Side-chain swaps in a minibinder against a TlpA family reductase

The target is a TlpA family protein disulfide reductase from Rikenellaceae.

Target sequence: MTMKKILALLCGVMAFGMSYAATPESNSSIDVGDKYIDIALATEDGKVVAVSDLLAEGKWVLIDFWATWCGPCRAEIPHLVAAYEKFAPKGFEIYGVSLCGPGRENAWRRFIAENEMTWTNVWGYDESRQCPAAEAYGVEYIPSNFLVSPDGEIVAIGLRGEDIEKTLAKYIE

Starting binder sequence: QLAERFRQMSREEFEEYVRENPEEFERMFDRVEAGEVSEDKLNEPEYSRFLTASFFILQRLRRLQ

The predicted pose of the binder on its target:
């Protein structure tokens, strides 16, 4: 049993009778060193782009799960913009998976246009209104992100703020 | 209101409340997307956890239908 499973079990027992707000957060079953899980979703113009397509170009990919209703996600956008401007010319891509909710595509499109989110942005829902990428990565909390090397290895998880650029600098240049 | 229920209820009670009142939570997200909640409020850690919990409970309900 891994430390995460032991912690989750203990937190589950401790959470009985506790408020939801006080429950410790547990988000992902994916660890550093794991192989990525491919994602192929539609961009704002309907074109399907896969993470594997980007990796095949030799790019490092930050898979970023976010939503327009998510305040902390929105607070990360300036850091993502800065990182993208600096590292995209050097073979870095952001693959932004939106979890805005079914029926909210127009708000999503407007938001990414208005906030300089010029990287690859995909709609996080399939035709069944399910979130296949979020389910595959075990995402139950956002913002969540996964940095994938060109050979498909997850090398960092949960990068925030200035740590985004610092971590990219370790791998790119 | 809904955020206060999140603060006061146990995890199980809140999940049941969302399951019993999904349209109320969908309308809340529509208001958030319409800009009716300030940026400062959206950035509060407890409110963010409330929205996140609400969203993923609703998503599970959509999956079961």
């Amino acid at each position: 049993m891994t430390m995460k499973k032991i912690l989750a079990l203990l937190c589950g027992v401790m959470a009985f009778g506790m408020s939801y707000a006080a429950t410790p957060e547990s988000n992902s079953s994916i660890d550093v060193g794991d192989k990525y899980i491919d994602i192929a979703l539609a961009t704002e113009d309907g074109k399907v782009v896969a993470v594997s397509d980007l990796l095949a170009e030799g790019k490092w990919v930050l898979i970023d799960f976010w939503a327009t209703w998510c305040g902390p996600c929105r607070a990360e956008i300036p850091h993502l913009v800065a990182a993208y401007e600096k590292f995209a010319p050097k073979g870095f891509e952001i693959y932004g998976v939106s979890l805005c909710g079914p029926g909210r595509e127009n708000a999503w499109r407007r938001f990414i246009a208005e906030n300089e989110m010029t990287w690859t942005n995909v709609w996080g829902y399939d035709e069944s209104r399910q979130c296949p990428a979020a389910e595959a990565y075990g995402v139950e909390y956002i913002p969540s992100n996964f940095l994938v090397s060109p050979d498909g290895e997850i090398v960092a998880i949960g990068l925030r703020g200035e740590d985004i650029e610092k971590t990219l600098a370790k791998y790119i240049e | 209101q809904l955020a206060e229920r999140f603060r006061q209820m146990s995890r199980e009670e809140f999940e049941e409340y969302v399951r019993e009142n999904p349209e109320e939570f969908e309308r809340m997200f529509d208001r958030v997307e319409a800009g009716e909640v300030s940026e400062d409020k959206l950035n509060e850690p407890e409110y963010s956890r409330f929205l996140t919990a609400s969203f993923f409970i609703l998503q599970r309900l959509r999956r079961l239908q």

All structures and outcomes here come from computation, and none from experiment.

The first variant is p.Arg11Met + p.Phe29Leu + p.Phe55Trp. In the starting binder, Arg11 (helix 2) hydrogen-bonds to the target's Tyr20, Phe29 (helix 3) rests on its Trp69, and Phe55 (helix 5) lies against its Trp69, Leu99 and Tyr125. Predicted affinity increases, and this variant becomes the baseline. The binder shifts, leaving Met11 without a lasting contact, while Leu29 touches target Trp69 and Arg104. Trp55 sits against target Trp69, Leu99 and Cys131 and hydrogen-bonds to Tyr125 and the Leu99 backbone. Binder Glu33 trades its bond to target Thr68 for contact with Ala107. The indole, offering both a broad nonpolar face and a hydrogen-bond donor, plausibly helps, though the swaps cannot be separated.

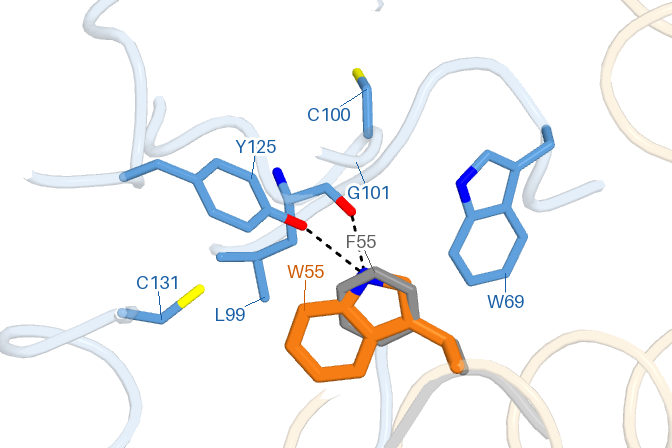
The p.Phe55Trp swap, with the old side chain gray, the new one orange, and target residues including Trp69, Leu99, Tyr125 and Cys131 blue. Here and below, any dashes link polar atoms that lie close in one sampled model; the text follows the consensus of the predictions, so the two can differ.

Next comes p.Glu26Ala + p.Glu39Tyr + p.Leu42Ile. Binder Glu26 (helix 3) has a salt bridge and a backbone hydrogen bond with target Arg104. In helix 4, Glu39 pairs with target Arg74, and Leu42 leans on that same arginine. Predicted affinity decreases sharply, and the binder cannot be placed reliably. Disturbing both partners of Arg74 may be responsible.

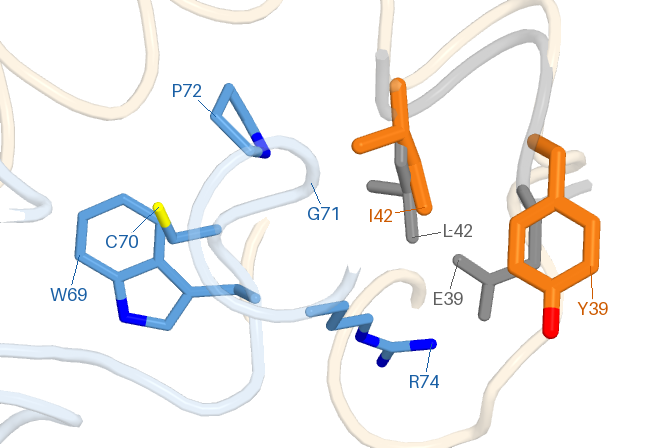
The p.Leu42Ile and p.Glu39Tyr swaps, overlaid on the baseline pose near target Gly71, Pro72 and Arg74.

The variant p.Leu42Pro + p.Gln59His changes the leucine beside target Arg74 and a helix 5 glutamine that touches target Cys131 and hydrogen-bonds to the Arg129 backbone. A large decrease in predicted affinity follows, with no dependable binding mode. Proline may distort helix 4, and histidine may not reproduce glutamine's bonding geometry.

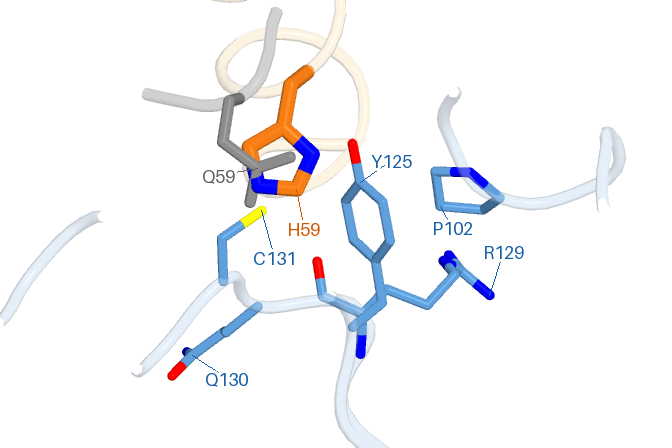
The p.Gln59His swap near target Arg129, Gln130 and Cys131.

In p.Glu26Gln + p.Asn43Ser + p.Gln59Asn, the outgoing residues contact target Arg104, Gly71, and Arg129 and Cys131, respectively. Predicted affinity decreases steeply. All the replacements only graze the target. Binder Leu29 also loses its contacts and Glu33 its salt bridge to target Arg104, although binder Arg49 and Thr52 now meet target Tyr141. The shorter side chains at 43 and 59 probably lack the necessary reach.

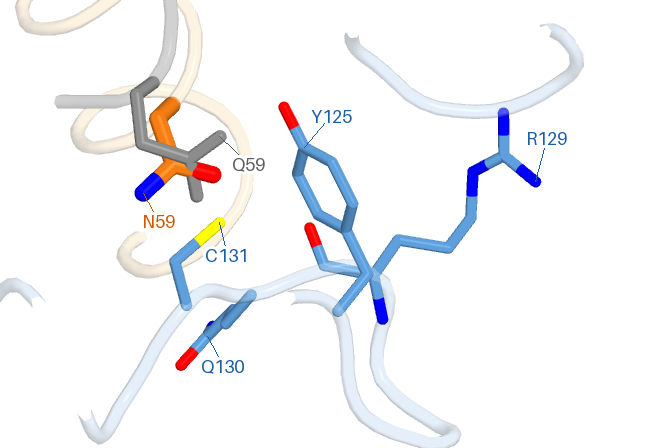
The p.Gln59Asn swap beside target Tyr125, Arg129, Gln130 and Cys131.

Both swaps in p.Phe56Ile + p.Arg62His fall in helix 5. Phe56 covers target Val139, Glu140 and Tyr141. Arg62 rests on target Pro102 and makes a backbone hydrogen bond with Gln130, close to the like charge of Arg129. Here predicted affinity decreases. Ile56 retains only Glu140, and His62 hardly reaches Gln130. Binder Trp55 loses target Cys131, and Gln59 loses its bond to target Arg129. Any relief of charge repulsion seems outweighed by the lost contact.

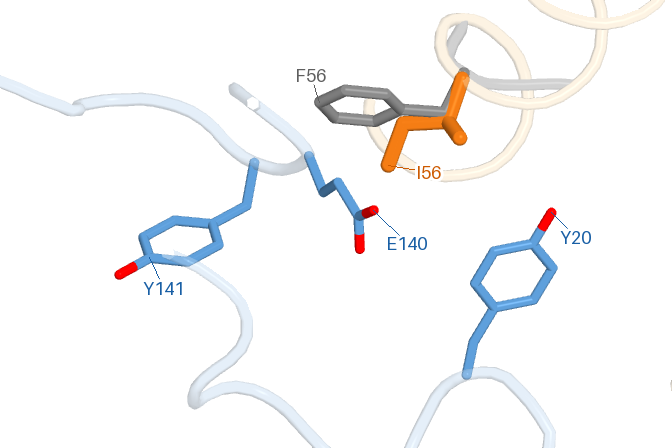
The p.Phe56Ile swap near target Glu140 and Tyr141, with the baseline binder overlaid on the new pose.

The pair p.Leu42Phe + p.Arg63Glu replaces the leucine on target Arg74 and a helix 5 arginine that touches target Gln130 and forms a salt bridge with Glu135. Predicted affinity decreases greatly, and the binder's position becomes uncertain. Glu63 would face a like charge, and a rigid ring may fit poorly at 42.

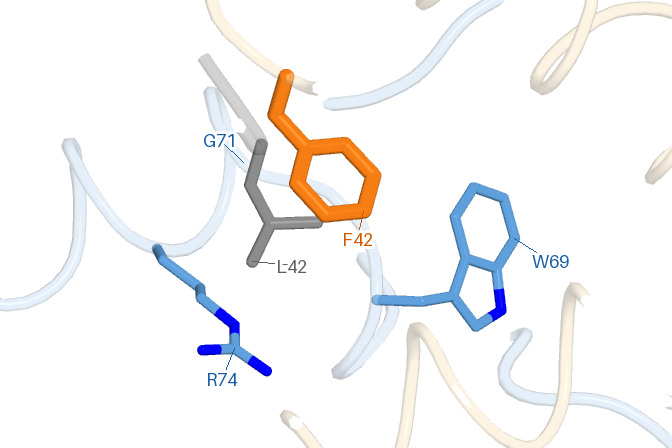
The p.Leu42Phe swap, overlaid on the baseline pose near target Trp69, Gly71 and Arg74.

With p.Leu29Lys + p.Glu33Lys, the changes are in helix 3. Leu29 touches target Trp69 and Arg104, while Glu33 touches Ala107 and forms a salt bridge with Arg104. The result is a steep decrease in predicted affinity, without a trustworthy pose. Added positive charge beside Arg104, replacing an attraction, is a likely cause.

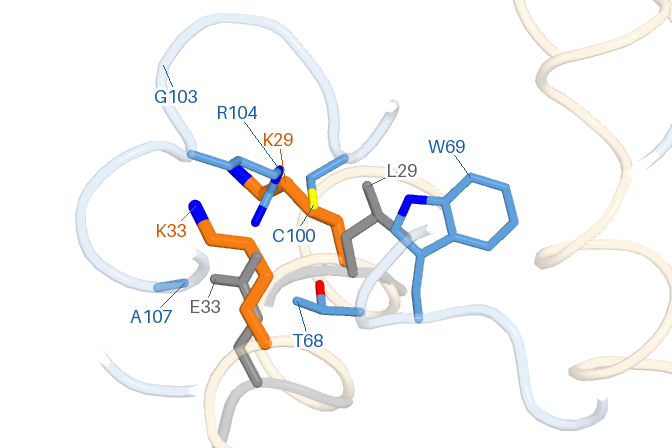
The p.Leu29Lys and p.Glu33Lys swaps, overlaid on the baseline pose near target Trp69, Arg104 and Ala107.

The variant p.Leu42Ala + p.Arg62Phe replaces the binder residues lying against target Arg74 and against Pro102 and Gln130. Predicted affinity again decreases by a wide margin, and no clear placement emerges. Alanine may be too short to reach Arg74, and phenylalanine may suit the largely polar surroundings of position 62 poorly.

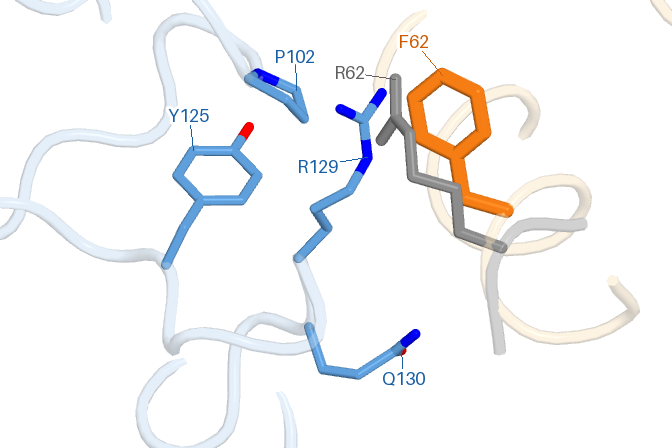
The p.Arg62Phe swap, overlaid on the baseline pose near target Pro102, Arg129 and Gln130.

In p.Asp30Asn + p.Glu33Asp + p.Glu39Met, the original acids all form salt bridges: Asp30 and Glu33 in helix 3 with target Arg104, and Glu39 with target Arg74. Predicted affinity decreases heavily, and the docking is unreliable. Removing charge at 30 and 39 while shortening the acid at 33 probably weakens the hold on both arginines.

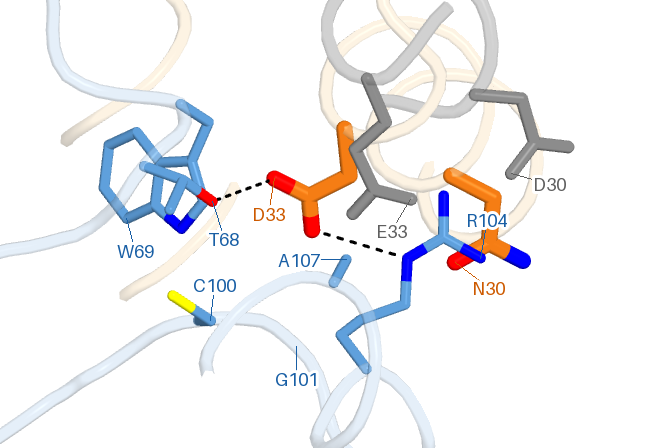
The p.Glu33Asp and p.Asp30Asn swaps near target Thr68, Arg104 and Ala107.

Next is p.Leu29Lys + p.Phe56Tyr + p.Arg62Leu. The old residues touch target Trp69 and Arg104, the stretch from Val139 to Tyr141, and Pro102 and Gln130, respectively. The decrease in predicted affinity is large. In a shifted pose, Lys29 keeps leucine's partners, Tyr56 touches and hydrogen-bonds to Glu140 alone, and Leu62 keeps only the backbone bond with Gln130. Binder Glu33 gains target Thr68, and Leu42 gains Gly71. However, binder Glu39 loses its salt bridge to target Arg74, Asn43 leaves Gly71, and Trp55 loses its bond to the Leu99 backbone. The new contacts apparently cannot offset these losses.

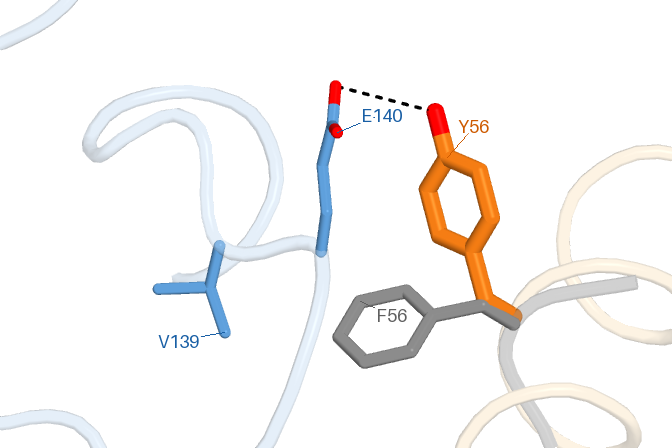
The p.Phe56Tyr swap near target Val139 and Glu140, with the baseline binder overlaid on the new pose.

The variant p.Leu29Phe + p.Glu33Gln + p.Leu42Tyr alters the leucine on target Trp69 and Arg104, the glutamate paired with Arg104, and the leucine on Arg74. Predicted affinity decreases sharply, and the pose is left unresolved. Phe29 was accommodated in the starting design, so the lost charge at 33 or the added bulk at 42 seems the likelier cause.

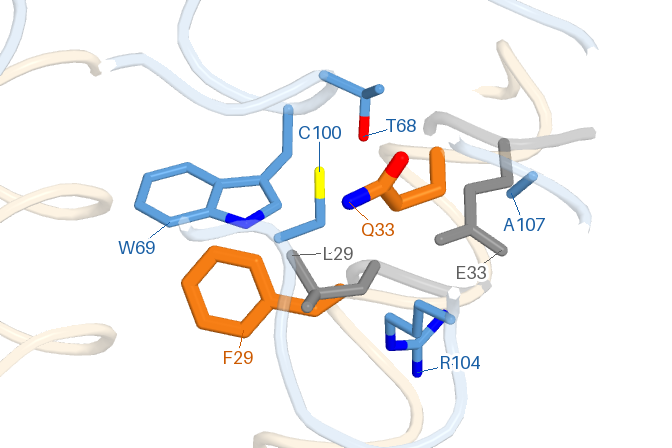
The p.Glu33Gln and p.Leu29Phe swaps, overlaid on the baseline pose near target Trp69, Arg104 and Ala107.

In p.Phe14Tyr + p.Thr52Phe, binder Phe14 (helix 2) has no lasting target contact, and Thr52 (helix 5) only brushes target Trp69, Tyr141 and Ile142. Predicted affinity increases, and both swaps join the baseline. Tyr14 remains off the interface. As the pose shifts, Phe52 settles against target Glu140, Tyr141 and Ile142, while binder Phe56 gives up Val139, Glu140 and Tyr141. A ring at 52 may cover this partly nonpolar loop better, though an indirect effect of Tyr14 cannot be excluded.

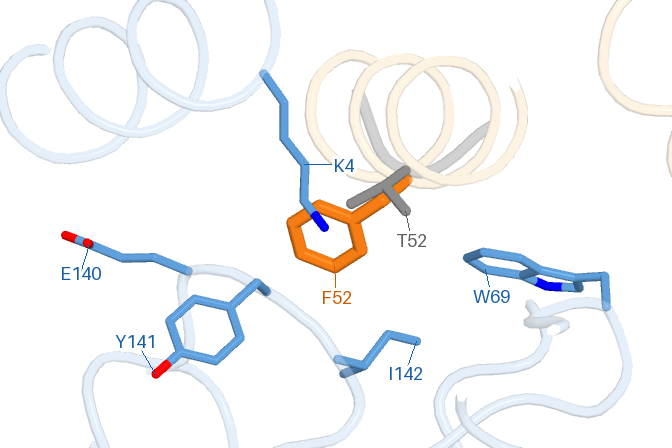
The p.Thr52Phe swap near target Glu140, Tyr141 and Ile142, with the previous baseline overlaid on the new pose.

The variant p.Glu26Trp + p.Asp30Gln + p.Asn43Phe replaces acids paired with target Arg104 and the helix 4 asparagine on Gly71. Against the new baseline, predicted affinity decreases greatly. Trp26 keeps the backbone bond and spreads over target Gly101, Pro102 and Arg104, Gln30 scarcely meets Arg104, and Phe43 touches Gly71 and Ala75. The binder moves, so that its Leu42 leaves target Arg74 and its Gln59 leaves Arg129 and Cys131. The rings may gain surface at the expense of these contacts, while Arg104 loses neutralizing charge.

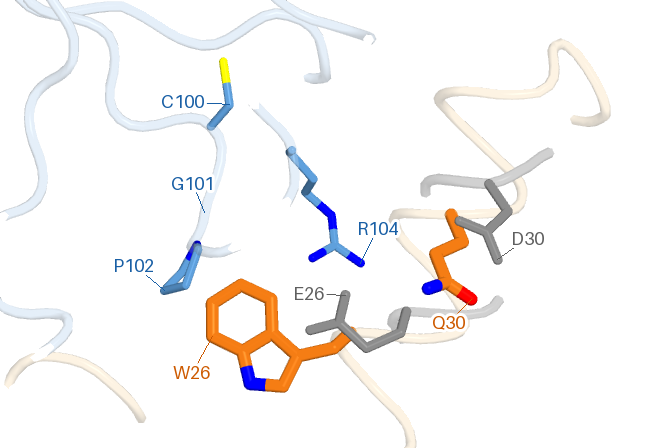
The p.Glu26Trp and p.Asp30Gln swaps near target Gly101, Pro102 and Arg104.

The pair p.Ser48Tyr + p.Ala53Leu enlarges small helix 5 residues. Ser48 touches target Pro72, and Ala53 has no lasting contact. A large decrease in predicted affinity results. The pose shifts, with Tyr48 lying against target Cys70, Pro72 and Ile142 and hydrogen-bonding to the Ile142 backbone, while Leu53 finds no stable partner. These contacts do not explain the loss.

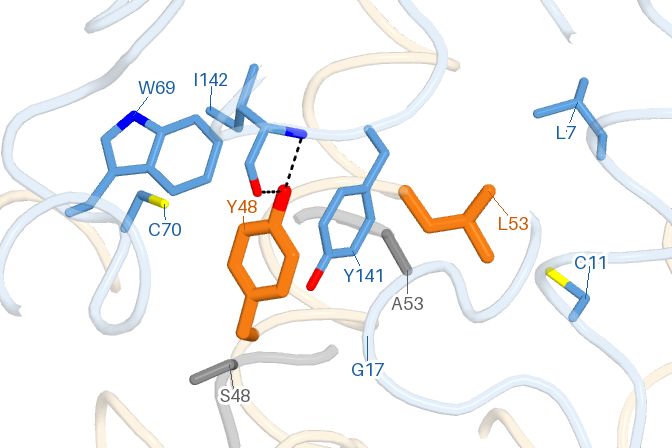
The p.Ser48Tyr and p.Ala53Leu swaps, with target residues including Trp69, Cys70, Tyr141 and Ile142.

In p.Glu26Pro + p.Leu64Val, Glu26 starts with its salt bridge and backbone bond to target Arg104, and Leu64, near the end of helix 5, has no lasting contact. Predicted affinity is essentially unchanged, so the baseline stays. Despite a shift in pose, Pro26 keeps the backbone bond, and Val64 remains off the interface. The salt bridge from 26 therefore looks dispensable here, perhaps because binder Asp30 and Glu33 remain.

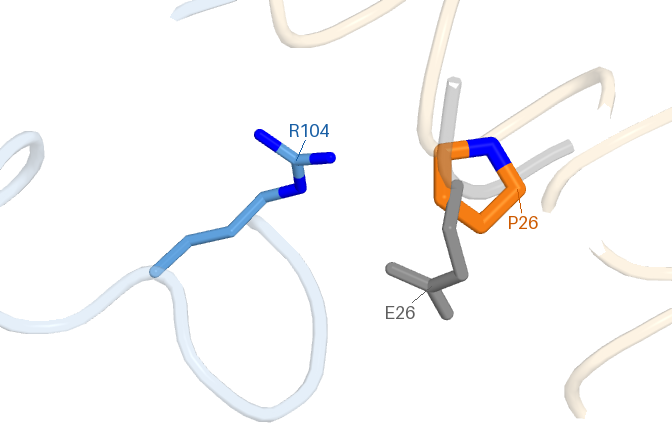
The p.Glu26Pro swap beside target Arg104.

The variant p.Leu42Trp + p.Gln59Asp changes the leucine on target Arg74 and the glutamine at Cys131 and the Arg129 backbone. Predicted affinity decreases steeply, and no convincing pose is found. Tryptophan may be too bulky, and aspartate is shorter than glutamine and lacks its hydrogen-bond donor.

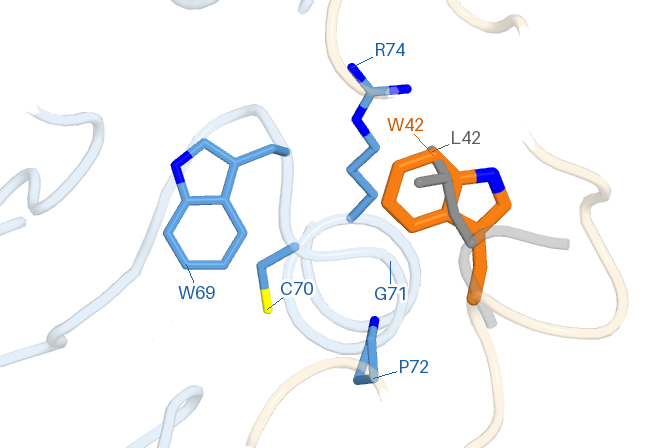
The p.Leu42Trp swap near target Trp69, Gly71, Pro72 and Arg74.

In p.Met9Phe + p.Glu33Leu, binder Met9 lies in a loop with no lasting target contact, while Glu33 touches target Ala107 and pairs with Arg104. Predicted affinity shows a large decrease, and the binder has no reliable placement. Loss of the salt bridge is the more direct explanation, though Phe9 could affect the fold.

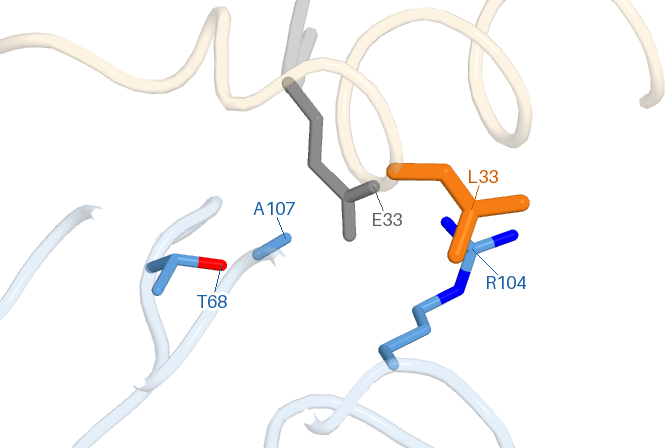
The p.Glu33Leu swap, overlaid on the baseline pose near target Thr68, Arg104 and Ala107.

The best design overall carries p.Arg11Met + p.Phe14Tyr + p.Phe29Leu + p.Thr52Phe + p.Phe55Trp. Its predicted affinity is far above that of the starting binder, and its interface is modelled with confidence.

Final binder sequence: QLAERFRQMSMEEYEEYVRENPEEFERMLDRVEAGEVSEDKLNEPEYSRFLFASWFILQRLRRLQ

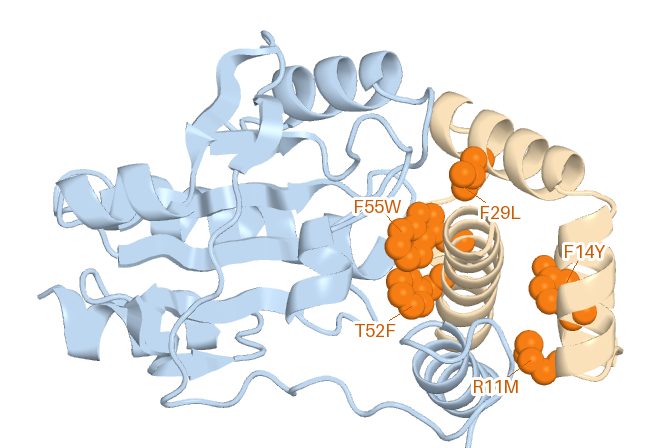
The final complex, with the target pale blue, the binder pale orange, and side chains that differ from the start as orange spheres.

The predictions favor a nonpolar center flanked by complementary charges, although every swap came in company and the preference at any one position is inferred. At the center, binder Leu29, Val32, Leu51 and Trp55 gather around target Trp69. Tryptophan at 55 also hydrogen-bonds to target Tyr125 and the Leu99 backbone, and phenylalanine at 52 covers the target loop from Glu140 to Ile142.

Around this, the predictions favor binder Asp30 and Glu33 facing target Arg104, Glu39 and Leu42 at Arg74, and Arg63 opposite Glu135. They also favor keeping binder Gln59 for the target's Arg129 backbone and Arg62 for Pro102 and Gln130. Every variant that changes position 33, 42 or 59 shows a large decrease in predicted affinity, even with conservative replacements, so length and shape appear to matter alongside charge. Position 26 seems more forgiving, accepting a proline that preserves the backbone bond. The changes to avoid, on these predictions, are added positive charge near target Arg104, an acid facing Glu135, and bulky rings at binder positions 42, 43 and 48, even where they add contacts.